Minibinder design against a CPBP family intramembrane glutamic endopeptidase

The target was a CPBP family intramembrane glutamic endopeptidase from Bacillaceae.

Target sequence: MSVILFVPIYEEIIYRGIIQHGLTKRLGSLMGIILSSLLFGVIHDDYLVFGFIMGVAFGVVYHYKKALLVSIILHIFWNIIASF

Starting binder: SPEKARMIERMHKSKDIAVFIVKDLLADAKKKVEEDGDEEAAKDVKEYNAYLEGIDILLEIVENL

Predicted complex (target, then binder):
């Protein structure tokens, strides 16, 4: 239970709170979203393209809402849907 | 379970990536402080060092859940 719920929280802190945020400051918001999403996709192994697409969705939400909570909730919902 | 093991492996890969990126950002910010005396870059240095410490703590917490 805790690992399933906490993993999206952990991943959003890492990829949006730290990686995307840091890369946006250095390279701008577009490259921040794209690069953090590509890295997110890579760690999903066989689901790289799907992970990248979802990473972009989470990153765009984070960019416009300026809130990790919103991207975390979206990520949790997606993980529930994708558990099939 | 195999799924838990895969998620944990993904978390470790994510930590390694984040540390690599933050260390690169930290080096860039330190250079700006040294070359330009950039006060915003000095704030970034403190922030990025905090990220490195926080990443280790966060992973340890999750592994013990």

All structures and binding outcomes here were computed, not measured.

1. Lys13→Ile + Ser14→Thr + Lys46→Glu + Asn49→Glu weakened predicted binding relative to the starting binder, the initial parent sequence. Thr14 kept the hydrogen bond to target Tyr15, but Ile13 traded a salt bridge with target Asp45 for packing against Ile43. Binder Arg10 also lost its bridge to target Glu11, so reduced charge pairing may have contributed.

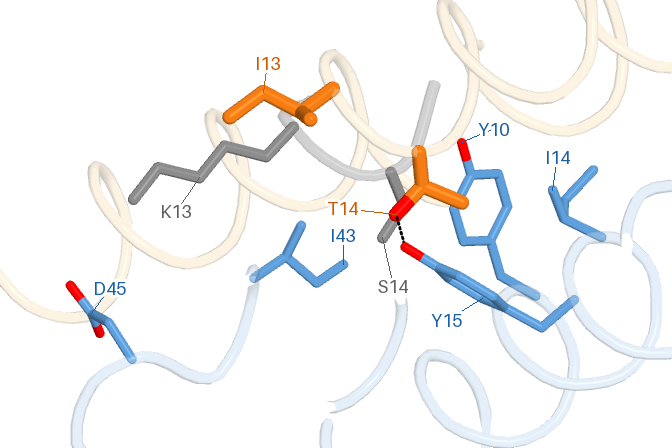
Ser14→Thr and Lys13→Ile, with old side chains gray, new ones orange, and target residues including Tyr15, Ile43 and Asp45 blue. In every panel, a dashed line is a polar contact in that particular model; the text follows the consensus of the predictions, so the two can differ.

2. Lys4→Ala + Arg10→Leu + Asp44→Asn + Leu65→Phe was predicted to bind much more weakly. Leu10 still touched target Ile43 but lacked arginine's contacts with Glu11 and His44. Ala4 no longer reached target Val3, and the salt bridges to target Lys25 disappeared, leaving several possible causes.

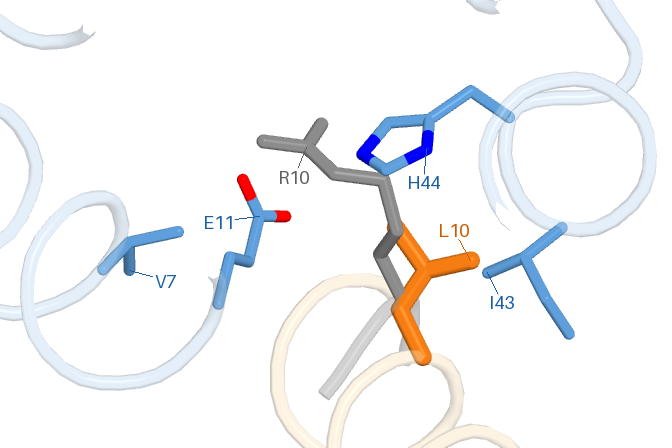
Arg10→Leu beside target Glu11, Ile43 and His44.

3. Arg10→Met + Ile21→Met + Asp44→Asn + Glu47→Pro left predicted binding about the same, and the parent sequence stayed. Met10 preserved packing against target Ile43 and His44, while Met21 lay against target Ile18, Ile19 and Leu23. Salt bridges to target Glu11, Lys25 and Asp45 were lost, suggesting that they were dispensable or that hydrophobic packing compensated.

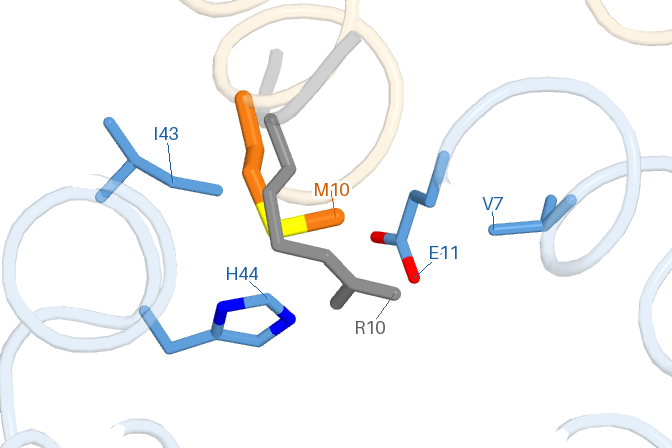
Arg10→Met with target Glu11, Ile43 and His44.

4. Arg10→Lys + Ser14→Thr + Leu59→Glu was expected to hurt binding badly. The mutant could not be placed reliably, so its contacts were unknown. Leu59 had rested against target Tyr10, and a carboxylate there might have been costly to bury.

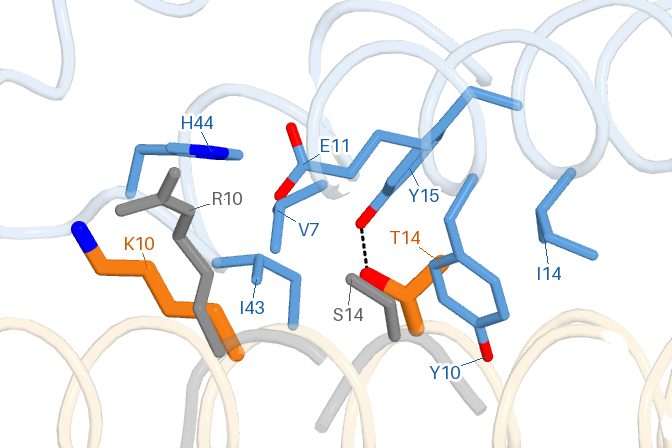
Ser14→Thr and Arg10→Lys with target Tyr10, Glu11 and Tyr15.

5. With Arg10→His + Leu25→Lys + Asp44→Lys + Val62→Ser, predicted binding was far weaker, and no dependable arrangement emerged. In the parent sequence, Leu25 touched target Arg26 and Asp44 paired with target Lys25. Lysines at both positions could have been repelled by that positive patch.

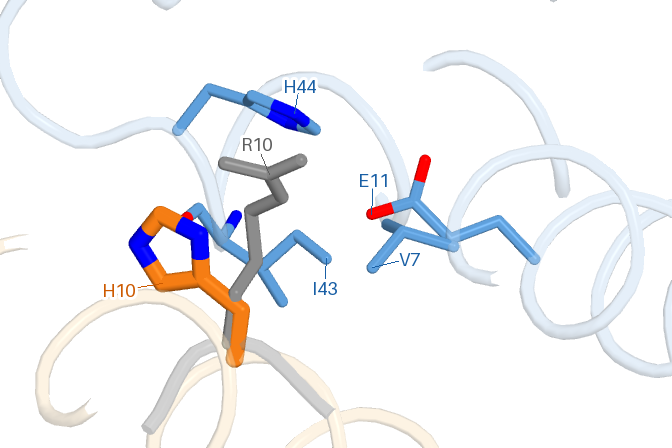
Arg10→His with target Glu11, Ile43 and His44.

6. Met7→Tyr + Arg10→Tyr + Ile17→Met was predicted to bind more weakly. Each new side chain kept its predecessor's packing partners, but tyrosine could not replace the salt bridge to target Glu11. Since mutant 3 tolerated that loss, the rigid aromatic rings may have fitted less well than flexible chains.

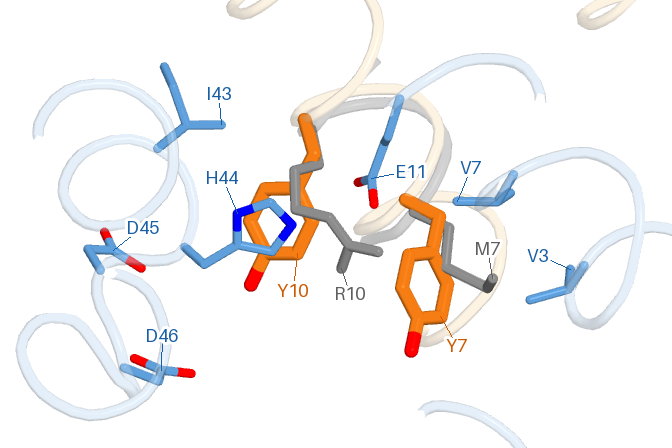
Arg10→Tyr and Met7→Tyr near target Val3, Val7, Glu11 and His44.

7. Lys13→Gln + Leu25→Met + Tyr51→Leu + Leu65→Trp gave weaker predicted binding. Met25 touched target Gly22 but no longer Arg26, and salt bridges to target Asp45, Glu11 and Lys25 were lost. Gains such as Trp65 reaching target Ser2 apparently did not make up the difference.

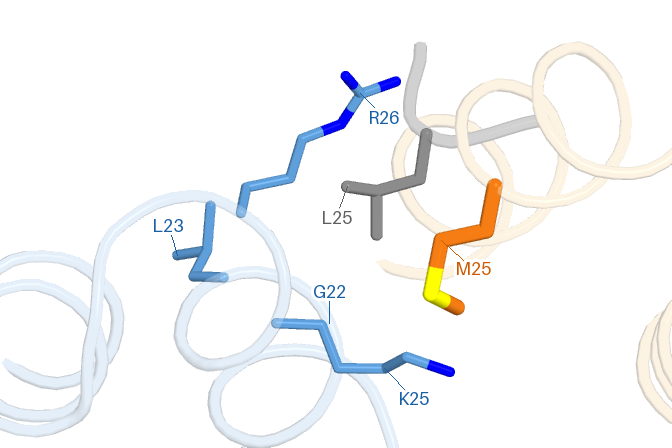
Leu25→Met beside target Gly22 and Arg26.

8. Met7→Val + Arg10→Ile + Asp24→Leu + Leu58→Val was expected to hurt. The shorter side chains at binder positions 7, 10 and 58 gave up target Val3, Glu11, His44 and Ile13 between them, suggesting insufficient reach. Leu24 made no lasting contact, although binder Asp28 took over the pairing with target Arg26.

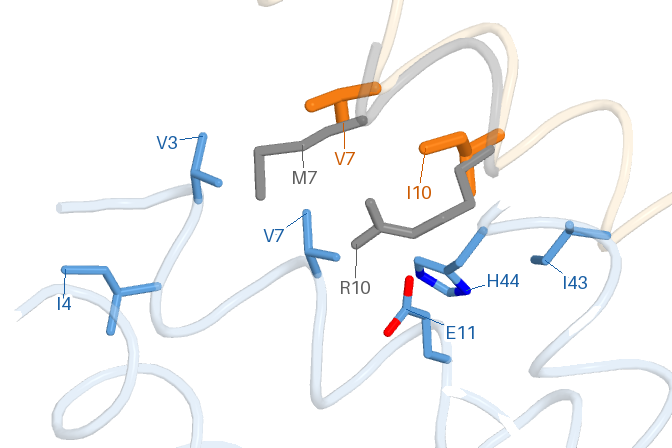
Arg10→Ile and Met7→Val with target Val3, Val7, Glu11 and Ile43.

9. Lys13→Ile + Phe20→Ile + Lys23→Glu + Tyr51→Asp made essentially no difference to predicted binding and was not kept. Binder positions 20 and 23 had no stable target partner before or after, and Asp51 still touched target Ile18. Ile13 could not pair with target Asp45, so that bridge seemed nonessential here.

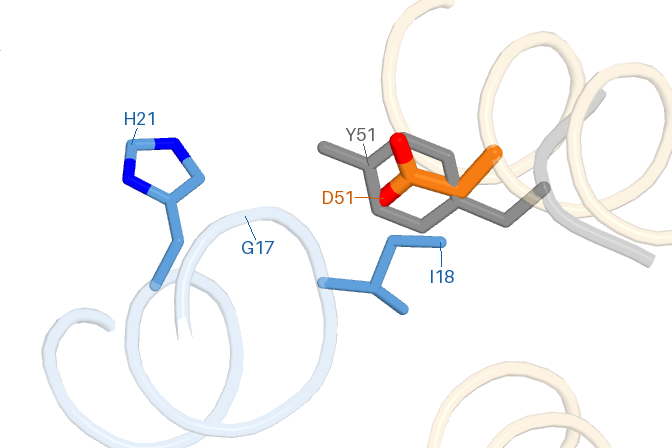
Tyr51→Asp near target Gly17, Ile18 and His21.

10. After Glu47→Thr + Tyr51→Val + Leu59→Val, predicted binding was weaker. Thr47 dropped a salt bridge to target Lys25, a loss tolerated in mutant 3. The valines still met target Ile18 and Tyr10, so the contacts offered no clear explanation, though all three new residues were beta-branched, a shape that helices generally disfavor.

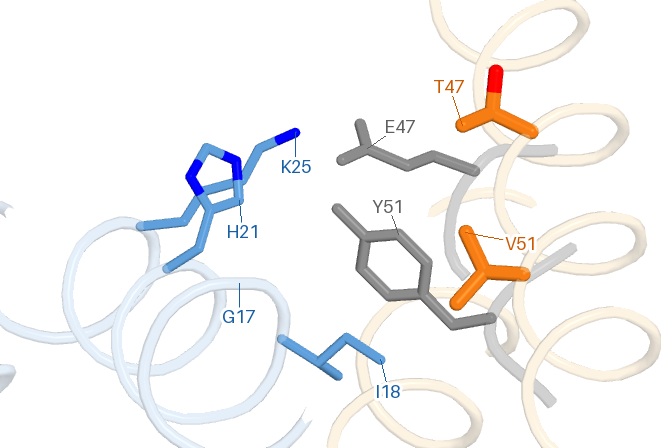
Tyr51→Val and Glu47→Thr with target Ile18, His21 and Lys25.

11. Arg10→Leu + Lys15→Glu + Leu25→Met + Leu58→Val was predicted to bind far more weakly. Arg10 had paired with target Glu11, Leu25 had touched target Gly22 and Arg26, and Leu58 had covered target Tyr10 and Ile13. Disturbing these sites together may have been too much, but the modelled complex was too uncertain to tell.

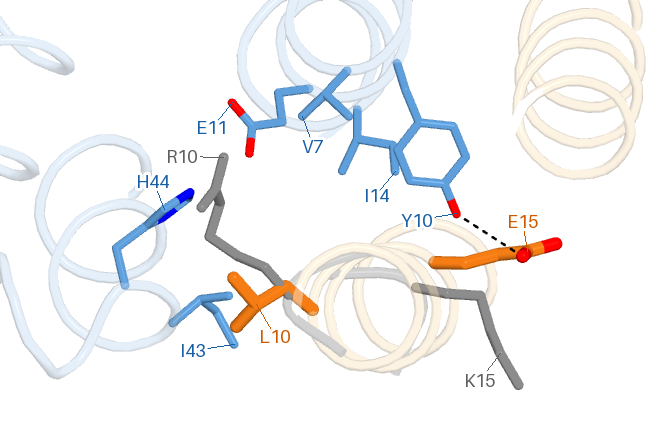
Arg10→Leu and Lys15→Glu with target Tyr10, Glu11 and Ile43.

12. Leu25→Asp + Leu58→Trp + Val62→Trp weakened predicted binding despite new contacts. Asp25 formed a salt bridge with target Arg26, and the tryptophans spread along the target helix from Ser2 to Tyr10. Losing leucine's packing against target Gly22, or accommodating two bulky rings, may have outweighed those gains.

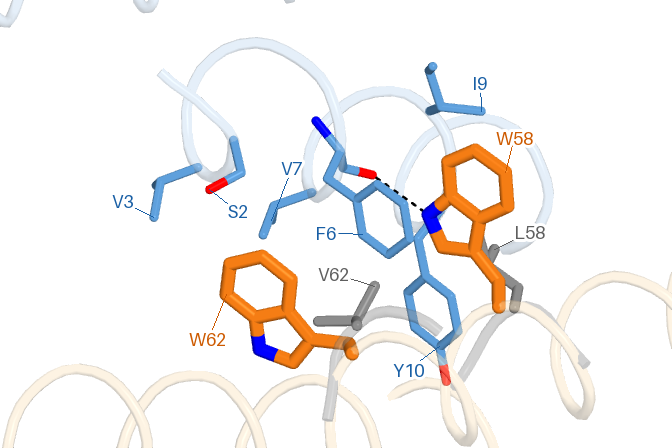
Leu58→Trp and Val62→Trp near target Phe6, Val7 and Tyr10, with the old binder overlaid on the new pose.

13. Lys4→Glu + Ser14→Ala + Asp28→Asn + Leu59→Phe was expected to hurt greatly, and yielded no trustworthy placement. Alanine lacked the hydroxyl for Ser14's hydrogen bond to target Tyr15, while Phe59 might have crowded target Tyr10. Neither effect was isolated.

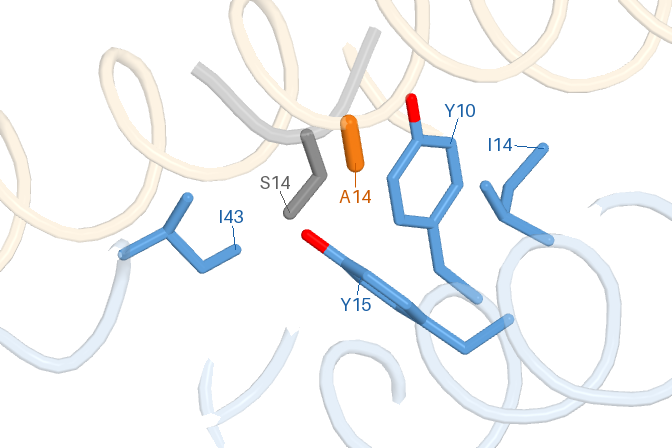
Ser14→Ala with target Ile14 and Tyr15.

14. Met7→Leu + Ile21→Leu + Val33→Ala was predicted to bind much more tightly and became the parent sequence. Leu7 retained target Val3 and Val7, Leu21 moved from target Leu23 and Leu39 to Ile19, and Ala33 stayed off the interface. Binder Ser14 and Val22 gained packing against target Ile14 and Ile18, respectively, and binder Asp28 replaced Asp24 opposite target Arg26. Helix-favoring leucine and alanine may have seated the first helix better, but no single change could be credited.

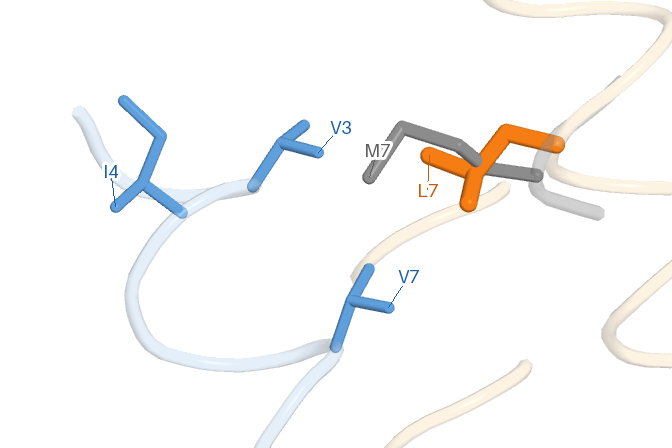
Met7→Leu beside target Val3, Ile4 and Val7.

15. Ser14→Ala + Ala18→Ser + Tyr48→Leu + Ile55→Ala made predicted binding far weaker than that of the new parent sequence. Ala14 lost the hydrogen bond to target Tyr15, and Ala55 no longer reached target Ile13 or Ile14. Ser18 also put a hydroxyl among the target's isoleucines, probably a poor match.

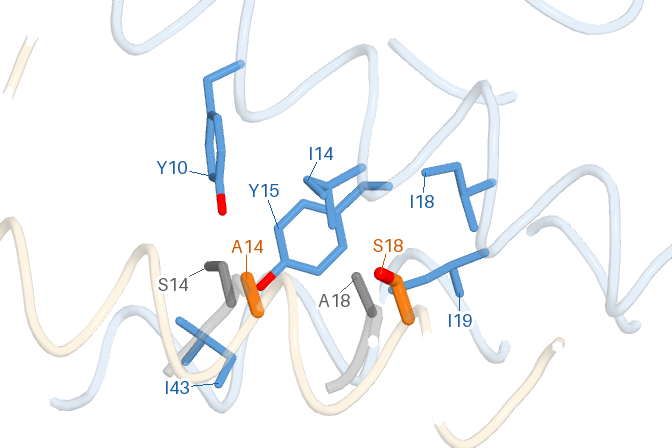
Ser14→Ala and Ala18→Ser near target Ile14, Tyr15, Ile18 and Ile19.

16. With Lys13→Arg + Leu25→Phe + Ile61→Glu + Leu65→Ala, predicted binding was stronger, and all four changes joined the parent sequence. Arg13 kept the bridge to target Asp45 and added packing against Ile43. Phe25 left target Arg26 but reached Ile18 and Leu23 as well as Gly22, whose lack of a side chain plausibly made room for the ring. Glu61 still touched target Phe6, whereas Ala65 only grazed target Ser2.

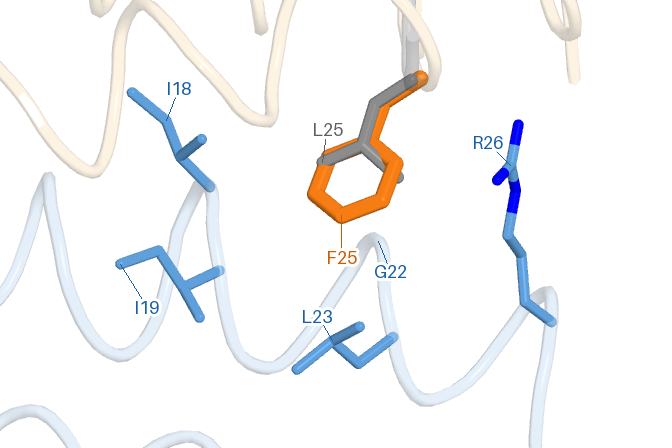
Leu25→Phe with target Ile18, Gly22 and Leu23.

17. Met11→Tyr + Arg13→Leu + Ala18→Gln + Val22→Gly was predicted to bind much more weakly. The binder shifted, losing Met11's backbone hydrogen bond to target Tyr10 and Arg13's bridge to target Asp45. Gln18 and Gly22 largely gave up target Ile18, and glycine may also have loosened the binder's helix.

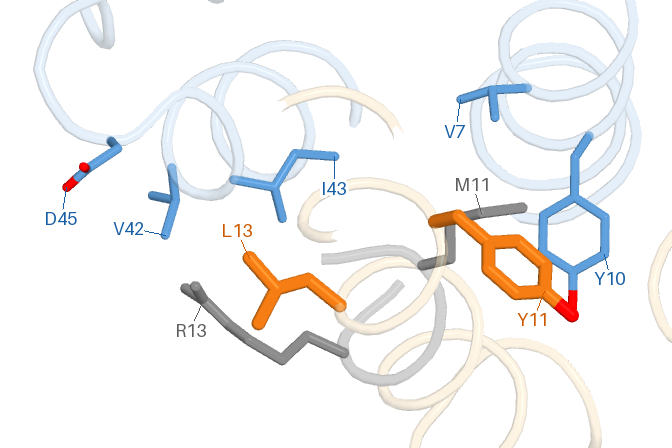
Met11→Tyr and Arg13→Leu near target Val7, Tyr10, Ile43 and Asp45.

18. Leu7→Val + Arg13→Ser + Lys15→Leu was expected to hurt severely. Val7 lost target Val3 and Ser13 lost target Asp45, probably because both were too short. Leu15 gained packing against target Ile14, but the binder moved and its Arg10 separated from target Glu11.

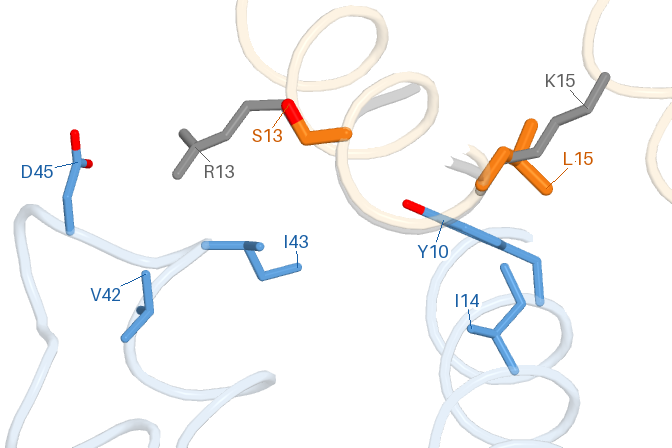
Arg13→Ser and Lys15→Leu with target Ile14, Ile43 and Asp45.

The best design was mutant 16, which carried Met7→Leu + Lys13→Arg + Ile21→Leu + Leu25→Phe + Val33→Ala + Ile61→Glu + Leu65→Ala. It was predicted to bind far more tightly than the starting binder, with a confidently modelled interface.

Final binder: SPEKARLIERMHRSKDIAVFLVKDFLADAKKKAEEDGDEEAAKDVKEYNAYLEGIDILLEEVENA

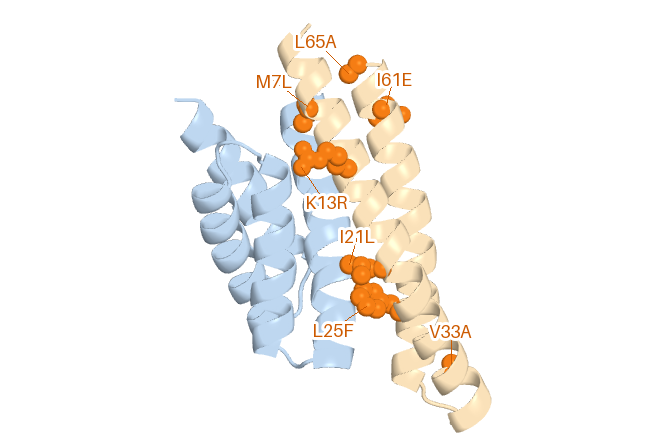
The final complex, with the target pale blue, the binder pale orange and side chains that differ from the start as orange spheres.

The predictions favored a hydrophobic binder face bordered by complementary charges, although changes always came in groups, so individual preferences remain inferences. On the first helix, that meant leucine at 7 for target Val3 and Val7, Met11 against target Tyr10, and nonpolar Ala18, Leu21, Val22 and Phe25 over the target's Ile14 to Leu23 stretch. Ser14 supplied a small hydrogen-bonding partner for target Tyr15, and every mutant replacing it fared worse. Arginines at 10 and 13 combined packing against target Ile43 with bridges to Glu11 and Asp45, though neither bridge was always required.

On the second helix, the favored design placed Tyr48 and Tyr51 against target Ile18, and aliphatic Ile55, Leu58, Leu59 and Val62 around target Val7 and Tyr10. Acidic binder residues 28, 40 and 44 matched target Arg26 and Lys25. The predictions argued against lysines facing that basic patch, shortened side chains at 7, 55, 58 and 59, and added bulk at 58 and 62, even when it created new contacts.